The target is an N-acetylmuramoyl-L-alanine amidase: MPSRRNLLKTIGAAGTAGLGAVAFSGTAAAKPTVHWQPADSSNYTAADRGAGLIDWVIIHTVQGSASSAANWFQDPDADVSAHYIVAEDGYKYQSVSDINIAWHAGDWDYNKYSVGIEHGGYVSGTYEEAQYEASAKLASWLCDQYGVPKQHPTSVPSDAANPANGGIIGHSQVPSSSHTDPGSNWDWDHYIDLVNSY

The starting binder is a nanobody: EVKLVESGGGLVQPGGSLRLSCAASGFPVGFNYMGWYRQTPGKQRDLVADITYDGNIKYGDSVKGRFTISRDNTKNTVYLQMNSLKPEDTAVYYCARITSGGGPRKVYWGQGTQVTVSS

Predicted structure:
Amino acid sequence: MPSRRNLLKTIGAAGTAGLGAVAFSGTAAAKPTVHWQPADSSNYTAADRGAGLIDWVIIHTVQGSASSAANWFQDPDADVSAHYIVAEDGYKYQSVSDINIAWHAGDWDYNKYSVGIEHGGYVSGTYEEAQYEASAKLASWLCDQYGVPKQHPTSVPSDAANPANGGIIGHSQVPSSSHTDPGSNWDWDHYIDLVNSY
Amino acid sequence: EVKLVESGGGLVQPGGSLRLSCAASGFPVGFNYMGWYRQTPGKQRDLVADITYDGNIKYGDSVKGRFTISRDNTKNTVYLQMNSLKPEDTAVYYCARITSGGGPRKVYWGQGTQVTVSS
């Protein structure tokens, strides 16, 4: 029942499972630079998740530009939001604080236990290398901060709170999702390799 | 403010075609879960077709192969092309915007447009 987050808090001081190519720096990696453009508060649920309730990073596609999504999340009629948005060129927005519950997954339980990252562009198009790199560096930082495994599981449990199966998943993998993003053009092997390289 | 205005309904003979339009304002259709529903007197609204922001489409069983949902994000309009119309397609057709983020569920409805298929 206790999330991995409680274990991560304890383990984080002990120097991390990600020891592979980690340099001898005693400092945690800095959060990648984002442009804070806050969503309207009517588009997310206020919470205090920073205490260890994030098990998933969920990958989305905007079906439009990154800036259009960032602006839409500020409209009180949007009724949706995501935490982050990564443009094709790697520029990043943050619309919702990590501690709050963004409305992005289409499933309340996955919203409660995840961070959502939108990607500018279309599922029918290609994803740009700069976009993969910027997104992966952000996802790597999120995984380190919240104890999310740097893996893409193909089987996803119906219980979002199950700590045994956390990871980075596409929106289409959320149970009961009718969405197709990020689609077959998203190169999961490449993305996960990048996430593990940072 | 979210507003949906349907048009294009009317009287048509069996086998005919109609194209319904849903002009949306107050939100971009391209970022939203949009649908067409229909209702006959005394019954609940039934799904006719829906389209997610990323282009995934679902049709009701009775209309699959005959109806096509589409959208034009530059005109902020959703369409329903209805071919091979049958008397059982007679209903009021409603455009809907359905919140799909997983927060509080809301459905925004248009006023509806009547489609009547009779010989």

Residues are numbered sequentially along each chain, without an antibody numbering scheme. Every structure and outcome here is a computer prediction, and none has been measured.

The site is mostly loops, with a few helical residues. The binder's first recognition loop, CDR1, rests Phe27, Pro28 and Phe31 against target Trp72. CDR2 meets target Gln63 and the stretch from Ser178 to Asp181. CDR3 reaches the target's acidic Asp77 to Asp79 loop, along with Trp103 and Gly106. Each candidate is built from the current lead, the best design so far, and compared with it.

What happens on swapping binder serine 100 to phenylalanine? This CDR3 serine only grazes target Gly106 and His179. Predicted affinity is lower, so the starting design remains the current lead. The candidate cannot be placed reliably on the target, which leaves no new contacts to read. The ring may be hard to accommodate among the starting side chains.

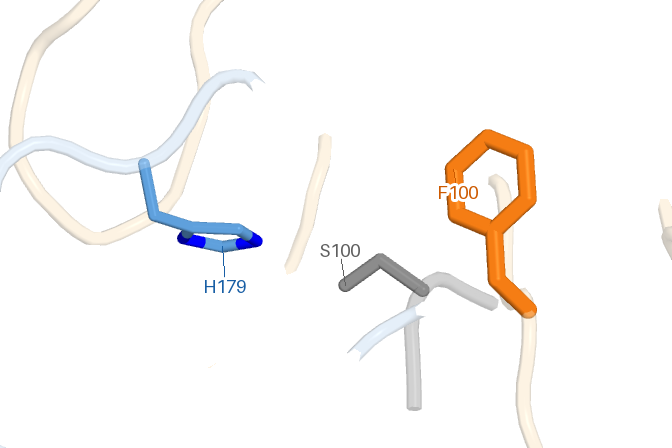
Binder serine 100 to phenylalanine, with the old side chain in gray, the new one in orange and target His179 in blue. In every panel, a dashed line is a polar contact in that particular model; the text goes by what most predictions agree on, which may be fewer bonds.

How does the binder fare with tyrosine 33 to aspartate and glycine 102 to arginine? Tyr33 in CDR1 has no lasting target contact, while the backbone of Gly102 in CDR3 hydrogen bonds to target Asn111. Predicted affinity is about the same, and neither swap is kept. Asp33 touches and hydrogen bonds to target His179. Arg102 forms a salt bridge with target Glu118, lies against Val80 and His104, and pairs its backbone with those of His104 and Gly106. Binder Gly101 meanwhile trades its bonds to target His104 and Asn111 for one to His171, so gains and losses may cancel.

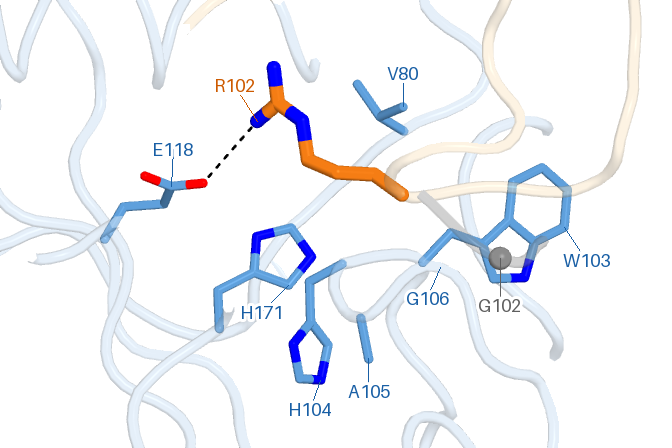
Binder glycine 102 to arginine near target Val80, His104, Gly106 and Glu118, with the old binder overlaid on the new pose.

What if tyrosine 33 to aspartate is paired with serine 100 to phenylalanine? In the current lead, Tyr33 has no regular partner and Ser100 just brushes target Gly106 and His179. The pair is expected to enhance affinity greatly, and this candidate becomes the current lead. Asp33 again hydrogen bonds to target His179, and Phe100 rests on Gly106. Binder Thr52 now meets target Ser178 and His179, and Thr99 bonds to Asp79, although some polar contacts go, including binder Arg97's salt bridge to Asp79. Since Phe100 alone is unfavorable, Asp33 evidently helps in its presence. Perhaps removing the bulky tyrosine lets the loops settle around target His179.

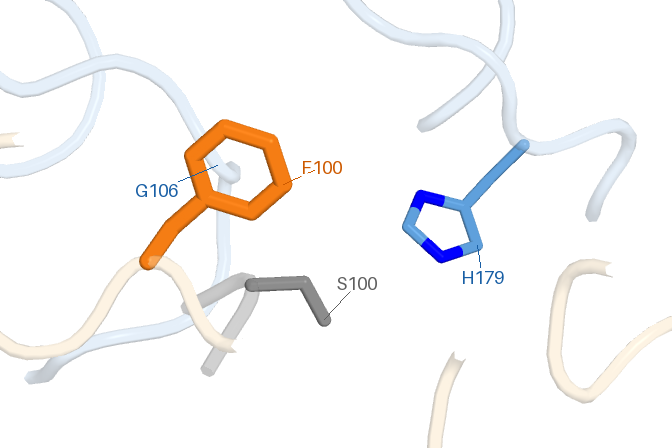
Binder serine 100 to phenylalanine beside target Gly106 and His179.

What comes of threonine 52 to histidine with aspartate 54 to lysine, both in CDR2? Thr52 lies against target Ser178 and His179. Asp54 touches target Gln63, His179 and Thr180, and hydrogen bonds to the Thr180 side chain and the backbone of Thr180 and Asp181, despite Asp181's like charge. Predicted affinity falls sharply, and both swaps are dropped. No dependable bound arrangement emerges. Lysine might relieve the repulsion, but its side chain cannot accept hydrogen bonds as aspartate does, and histidine may crowd the target loop. Either swap could be responsible.

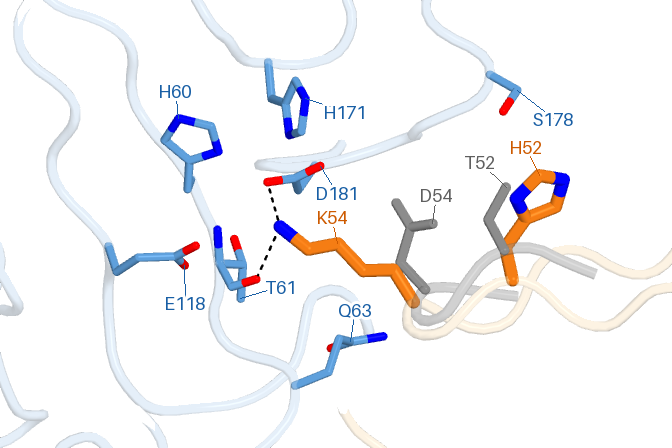
Binder threonine 52 to histidine and aspartate 54 to lysine, with target Gln63, His171, Ser178 and Asp181.

How does swapping tyrosine 53 to asparagine play out? The CDR2 tyrosine leans on target Gln63 and His179. Predicted affinity is higher, and Asn53 joins the current lead. It gives up the ring's packing for a hydrogen bond to target His179, while binder Asp54 gains contact with target Val123. A compact polar side chain seems to suit this spot better than a large aromatic one.

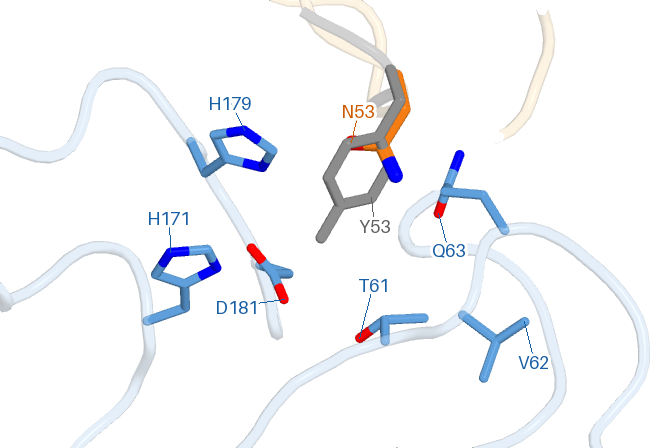
Binder tyrosine 53 to asparagine among target Gln63, His171, His179 and Asp181.

What about asparagine 53 to tyrosine together with asparagine 56 to tyrosine? Asn53 bonds to target His179, and Asn56, also in CDR2, bonds to the backbone of target Ser178 and touches Thr180. These swaps are expected to reduce affinity greatly, so the current lead stands. Tyr53 contacts target Gln63 and His179, and Tyr56 contacts Ser178 and Thr180, but the asparagines' hydrogen bonds are gone, as is binder Asp54's contact with Val123. Undoing the previous gain probably explains part of the drop, and its size suggests that Tyr56 adds a cost.

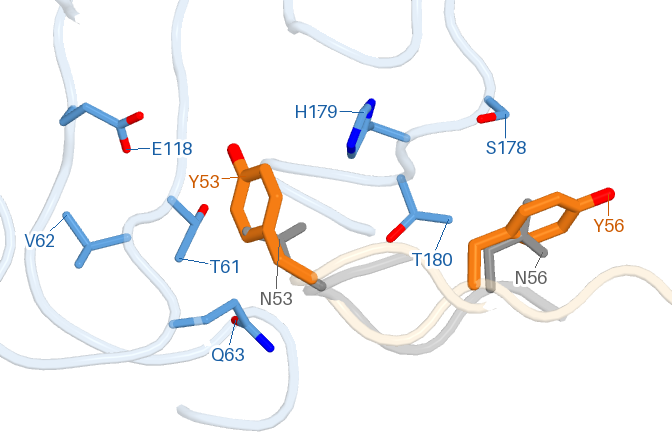
Binder asparagines 53 and 56 to tyrosine, with target Gln63, Ser178, His179 and Thr180.

What is the effect of aspartate 33 to glutamate plus asparagine 56 to glutamate? Asp33 hydrogen bonds to target His179, while Asn56 engages the Ser178 backbone and Thr180. Predicted affinity is much lower, and the candidate is set aside. Its position on the target is too uncertain to assign contacts. Both side chains grow longer and may overshoot their partners, and Glu56 adds negative charge near an acidic stretch, but these effects cannot be separated.

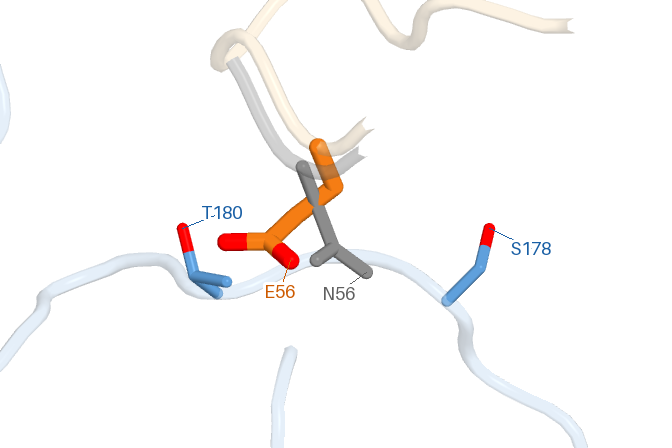
Binder asparagine 56 to glutamate beside target Ser178 and Thr180.

Where do asparagine 53 to tyrosine and phenylalanine 100 to threonine take the design? Asn53 bonds to target His179, and Phe100 sits against Gly106. The combination is expected to reduce affinity and is not kept. Tyr53 returns to target Gln63 and His179, and Thr100 also touches His179. Binder Arg97 regains its salt bridge to target Asp79 and Gly101 makes backbone bonds to His104 and Gly106, while Thr99 loses its bond to Asp79. Losing Asn53 could account for the decline, so the effect of Thr100 is unclear.

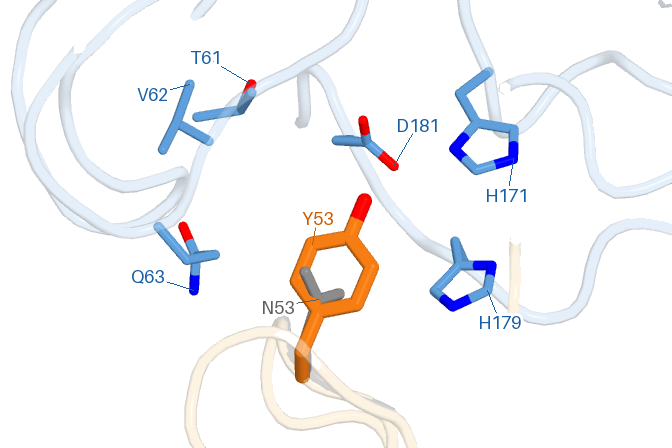
Binder asparagine 53 to tyrosine near target Gln63, His171, His179 and Asp181.

What follows from glycine 101 to lysine and proline 104 to valine, both in CDR3? Gly101 has only faint contact with target Asp79, Trp103 and Asn111, and Pro104 has no persistent partner in the current lead. Predicted affinity is much higher, and both swaps are carried forward. Lys101 lies along target Trp103 and Asp79 and forms a salt bridge with the latter, which binder Tyr108 now also presses against. Val104 finds no steady partner. The contacts point to lysine, whose hydrocarbon stem suits an aromatic ring and whose charged tip suits a carboxylate, though valine could contribute through loop shape.

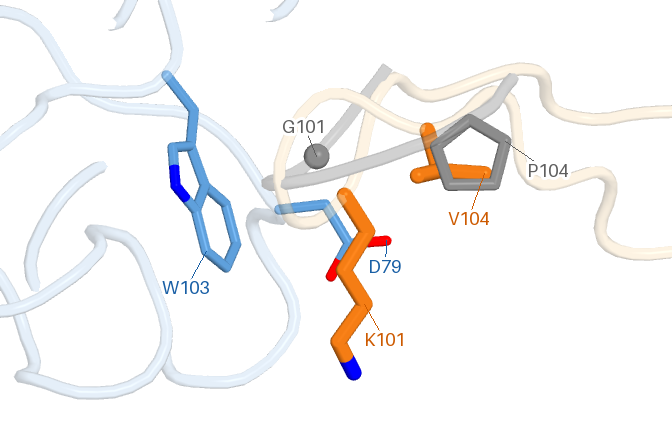
Binder glycine 101 to lysine and proline 104 to valine, with target Asp79 and Trp103.

How does a candidate with phenylalanine 100 to proline and lysine 101 to tyrosine compare? Phe100 touches target Gly106, and Lys101 spans Asp79 and Trp103. Affinity is predicted to be far lower, leaving the current lead in place. Pro100 contacts target Val80 instead, and Tyr101 keeps the lysine's neighbors without its salt bridge. The missing charge is a plausible cause, and proline may also constrain the loop unfavorably.

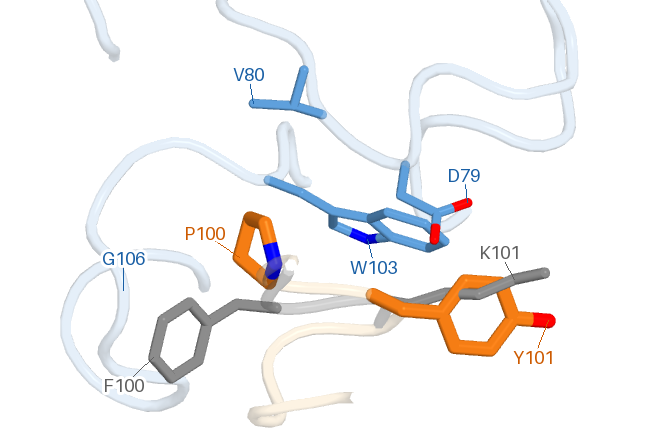
Binder phenylalanine 100 to proline and lysine 101 to tyrosine, with target Asp79, Val80, Trp103 and Gly106.

What do asparagine 32 to leucine and glycine 102 to aspartate bring? Asn32 in CDR1 skims target Trp72, and Gly102 skims Trp103 and Trp108. They are expected to reduce affinity substantially, and neither is retained. Leu32 makes only marginal contact with target Trp72, Ala78 and Val80, while Asp102 hydrogen bonds to Thr45 and touches Trp103. These contacts do not explain the loss. Added negative charge near an acidic surface, or reduced backbone freedom, might play a part.

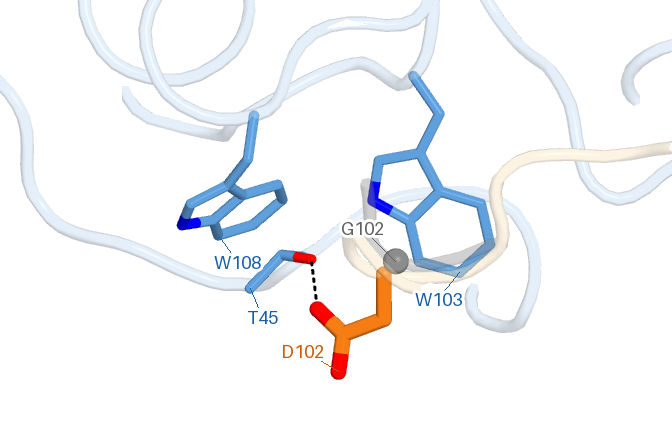
Binder glycine 102 to aspartate among target Thr45, Trp103 and Trp108.

What happens with phenylalanine 31 to proline and lysine 101 to aspartate? Phe31 nestles against target Val62, Ser68 and Trp72, while Lys101 pairs with Asp79 and touches Trp103. Predicted affinity drops steeply, and the current lead is unchanged. The modelled complex is too uncertain to interpret. Proline probably cannot fill the ring's place, and aspartate would set a negative charge beside target Asp79, so both swaps are suspect.

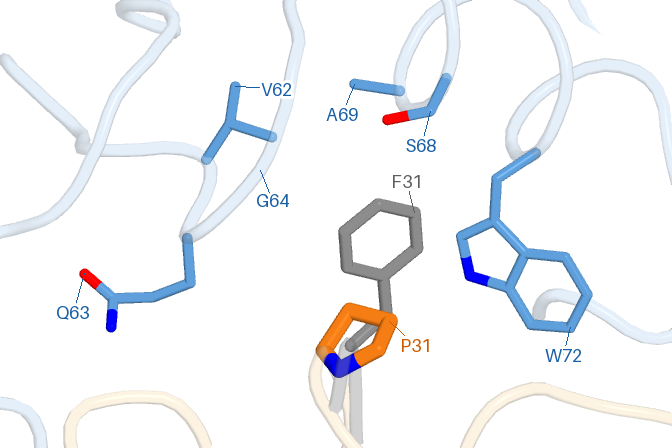
Binder phenylalanine 31 to proline, overlaid on the current lead's pose, with target Val62, Ser68, Ala69 and Trp72.

What does lysine 101 to isoleucine do by itself? The lysine contacts target Trp103 and forms the salt bridge with Asp79. This swap is expected to reduce affinity greatly, so lysine stays. Ile101 still touches both target residues but cannot form the bridge. With nothing else swapped, this is the clearest sign that the positive charge matters, although isoleucine's branched shape may also fit the loop poorly.

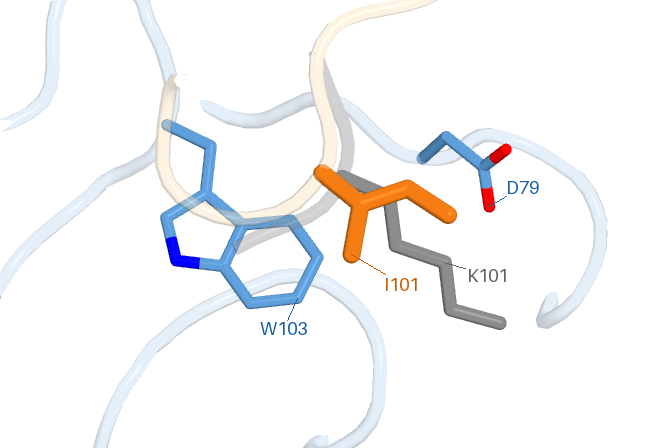
Binder lysine 101 to isoleucine beside target Asp79 and Trp103.

How do aspartate 54 to glutamine and phenylalanine 100 to alanine fare together? Asp54 hydrogen bonds to target Thr180 and the Asp181 backbone and touches Gln63, Val123 and His179, while Phe100 meets Gly106. Predicted affinity is lower, and the swaps are discarded. Gln54 removes the like-charge pairing and bonds to target His179, Thr180 and Asp181, and Ala100 still reaches Gly106. However, binder Asn53 loses its bond to His179, and Asn56 shifts its bond from the Ser178 backbone to Thr180. The cost may lie in this rearranged network or in the missing ring.

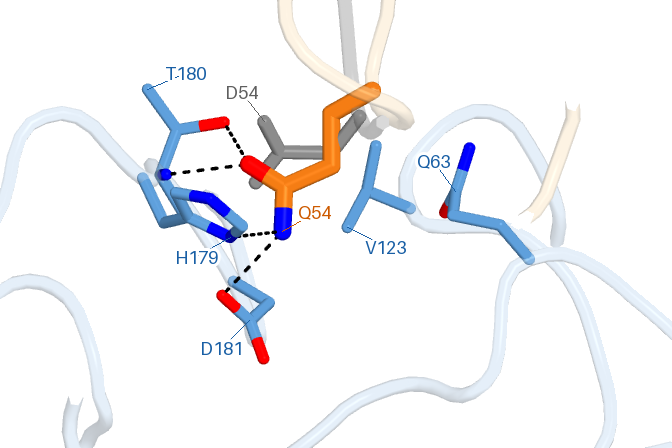
Binder aspartate 54 to glutamine among target Gln63, Val123, His179, Thr180 and Asp181.

What results from phenylalanine 100 to threonine with lysine 101 to glycine? Phe100 rests on target Gly106, and Lys101 engages Asp79 and Trp103. The pair is expected to reduce affinity, and the current lead holds. Thr100 keeps the Gly106 contact, but Gly101 hardly reaches either of the lysine's partners, and binder Tyr108 lets go of Asp79. Lost contact with that aspartate is the likely reason. The decline is milder than with isoleucine at 101, which hints that shape or flexibility counts alongside charge.

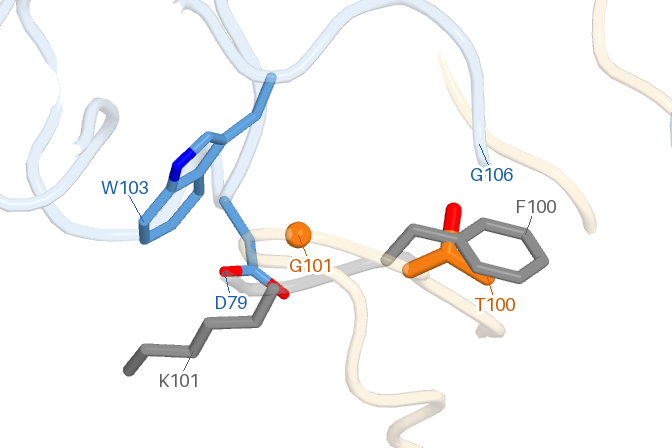
Binder phenylalanine 100 to threonine and lysine 101 to glycine, with target Asp79, Trp103 and Gly106.

The best design overall is: EVKLVESGGGLVQPGGSLRLSCAASGFPVGFNDMGWYRQTPGKQRDLVADITNDGNIKYGDSVKGRFTISRDNTKNTVYLQMNSLKPEDTAVYYCARITFKGGVRKVYWGQGTQVTVSS

It carries tyrosine 33 to aspartate, tyrosine 53 to asparagine, serine 100 to phenylalanine, glycine 101 to lysine and proline 104 to valine. Its predicted affinity is much higher than the starting design's, and its interface is modelled with confidence.

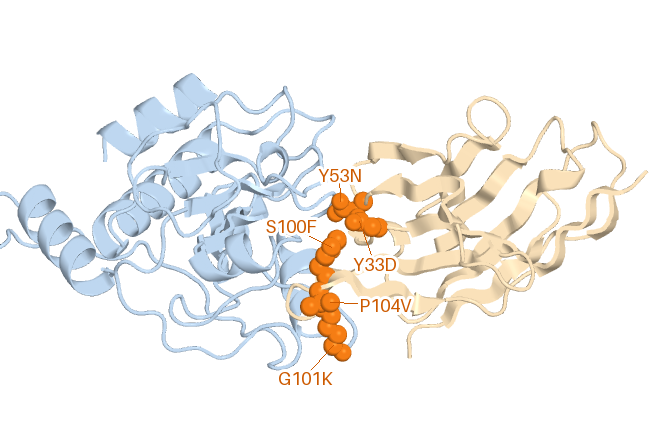
The whole final complex, with the target in pale blue, the binder in pale orange and the swapped side chains as orange spheres.

Against this target, the predictions favor a binder that engages three patches. Around target Ser178 to Asp181, they favor short polar side chains: binder Asp33 and Asn53 bonding to His179, Thr52 alongside, and Asp54 and Asn56 bonding to the target backbone. Every candidate that enlarges these residues has lower predicted affinity, though each carries two swaps.

At target Asp79 and Trp103, they favor a long, positively charged side chain at binder position 101, supported by hydrogen bonds from Arg97, Thr99 and Tyr108 to the acidic loop. Neighboring Phe100 is favored in company with Asp33, though its own share is unresolved, as is that of Val104. At target Trp72, the best design retains the nonpolar rings of binder Phe27, Pro28 and Phe31, none of which is tested alone.

The predictions argue against bulkier residues in the CDR2 network, against giving up the charge at 101 and, more tentatively, against acidic residues at 101 or 102 and proline at 31 or 100.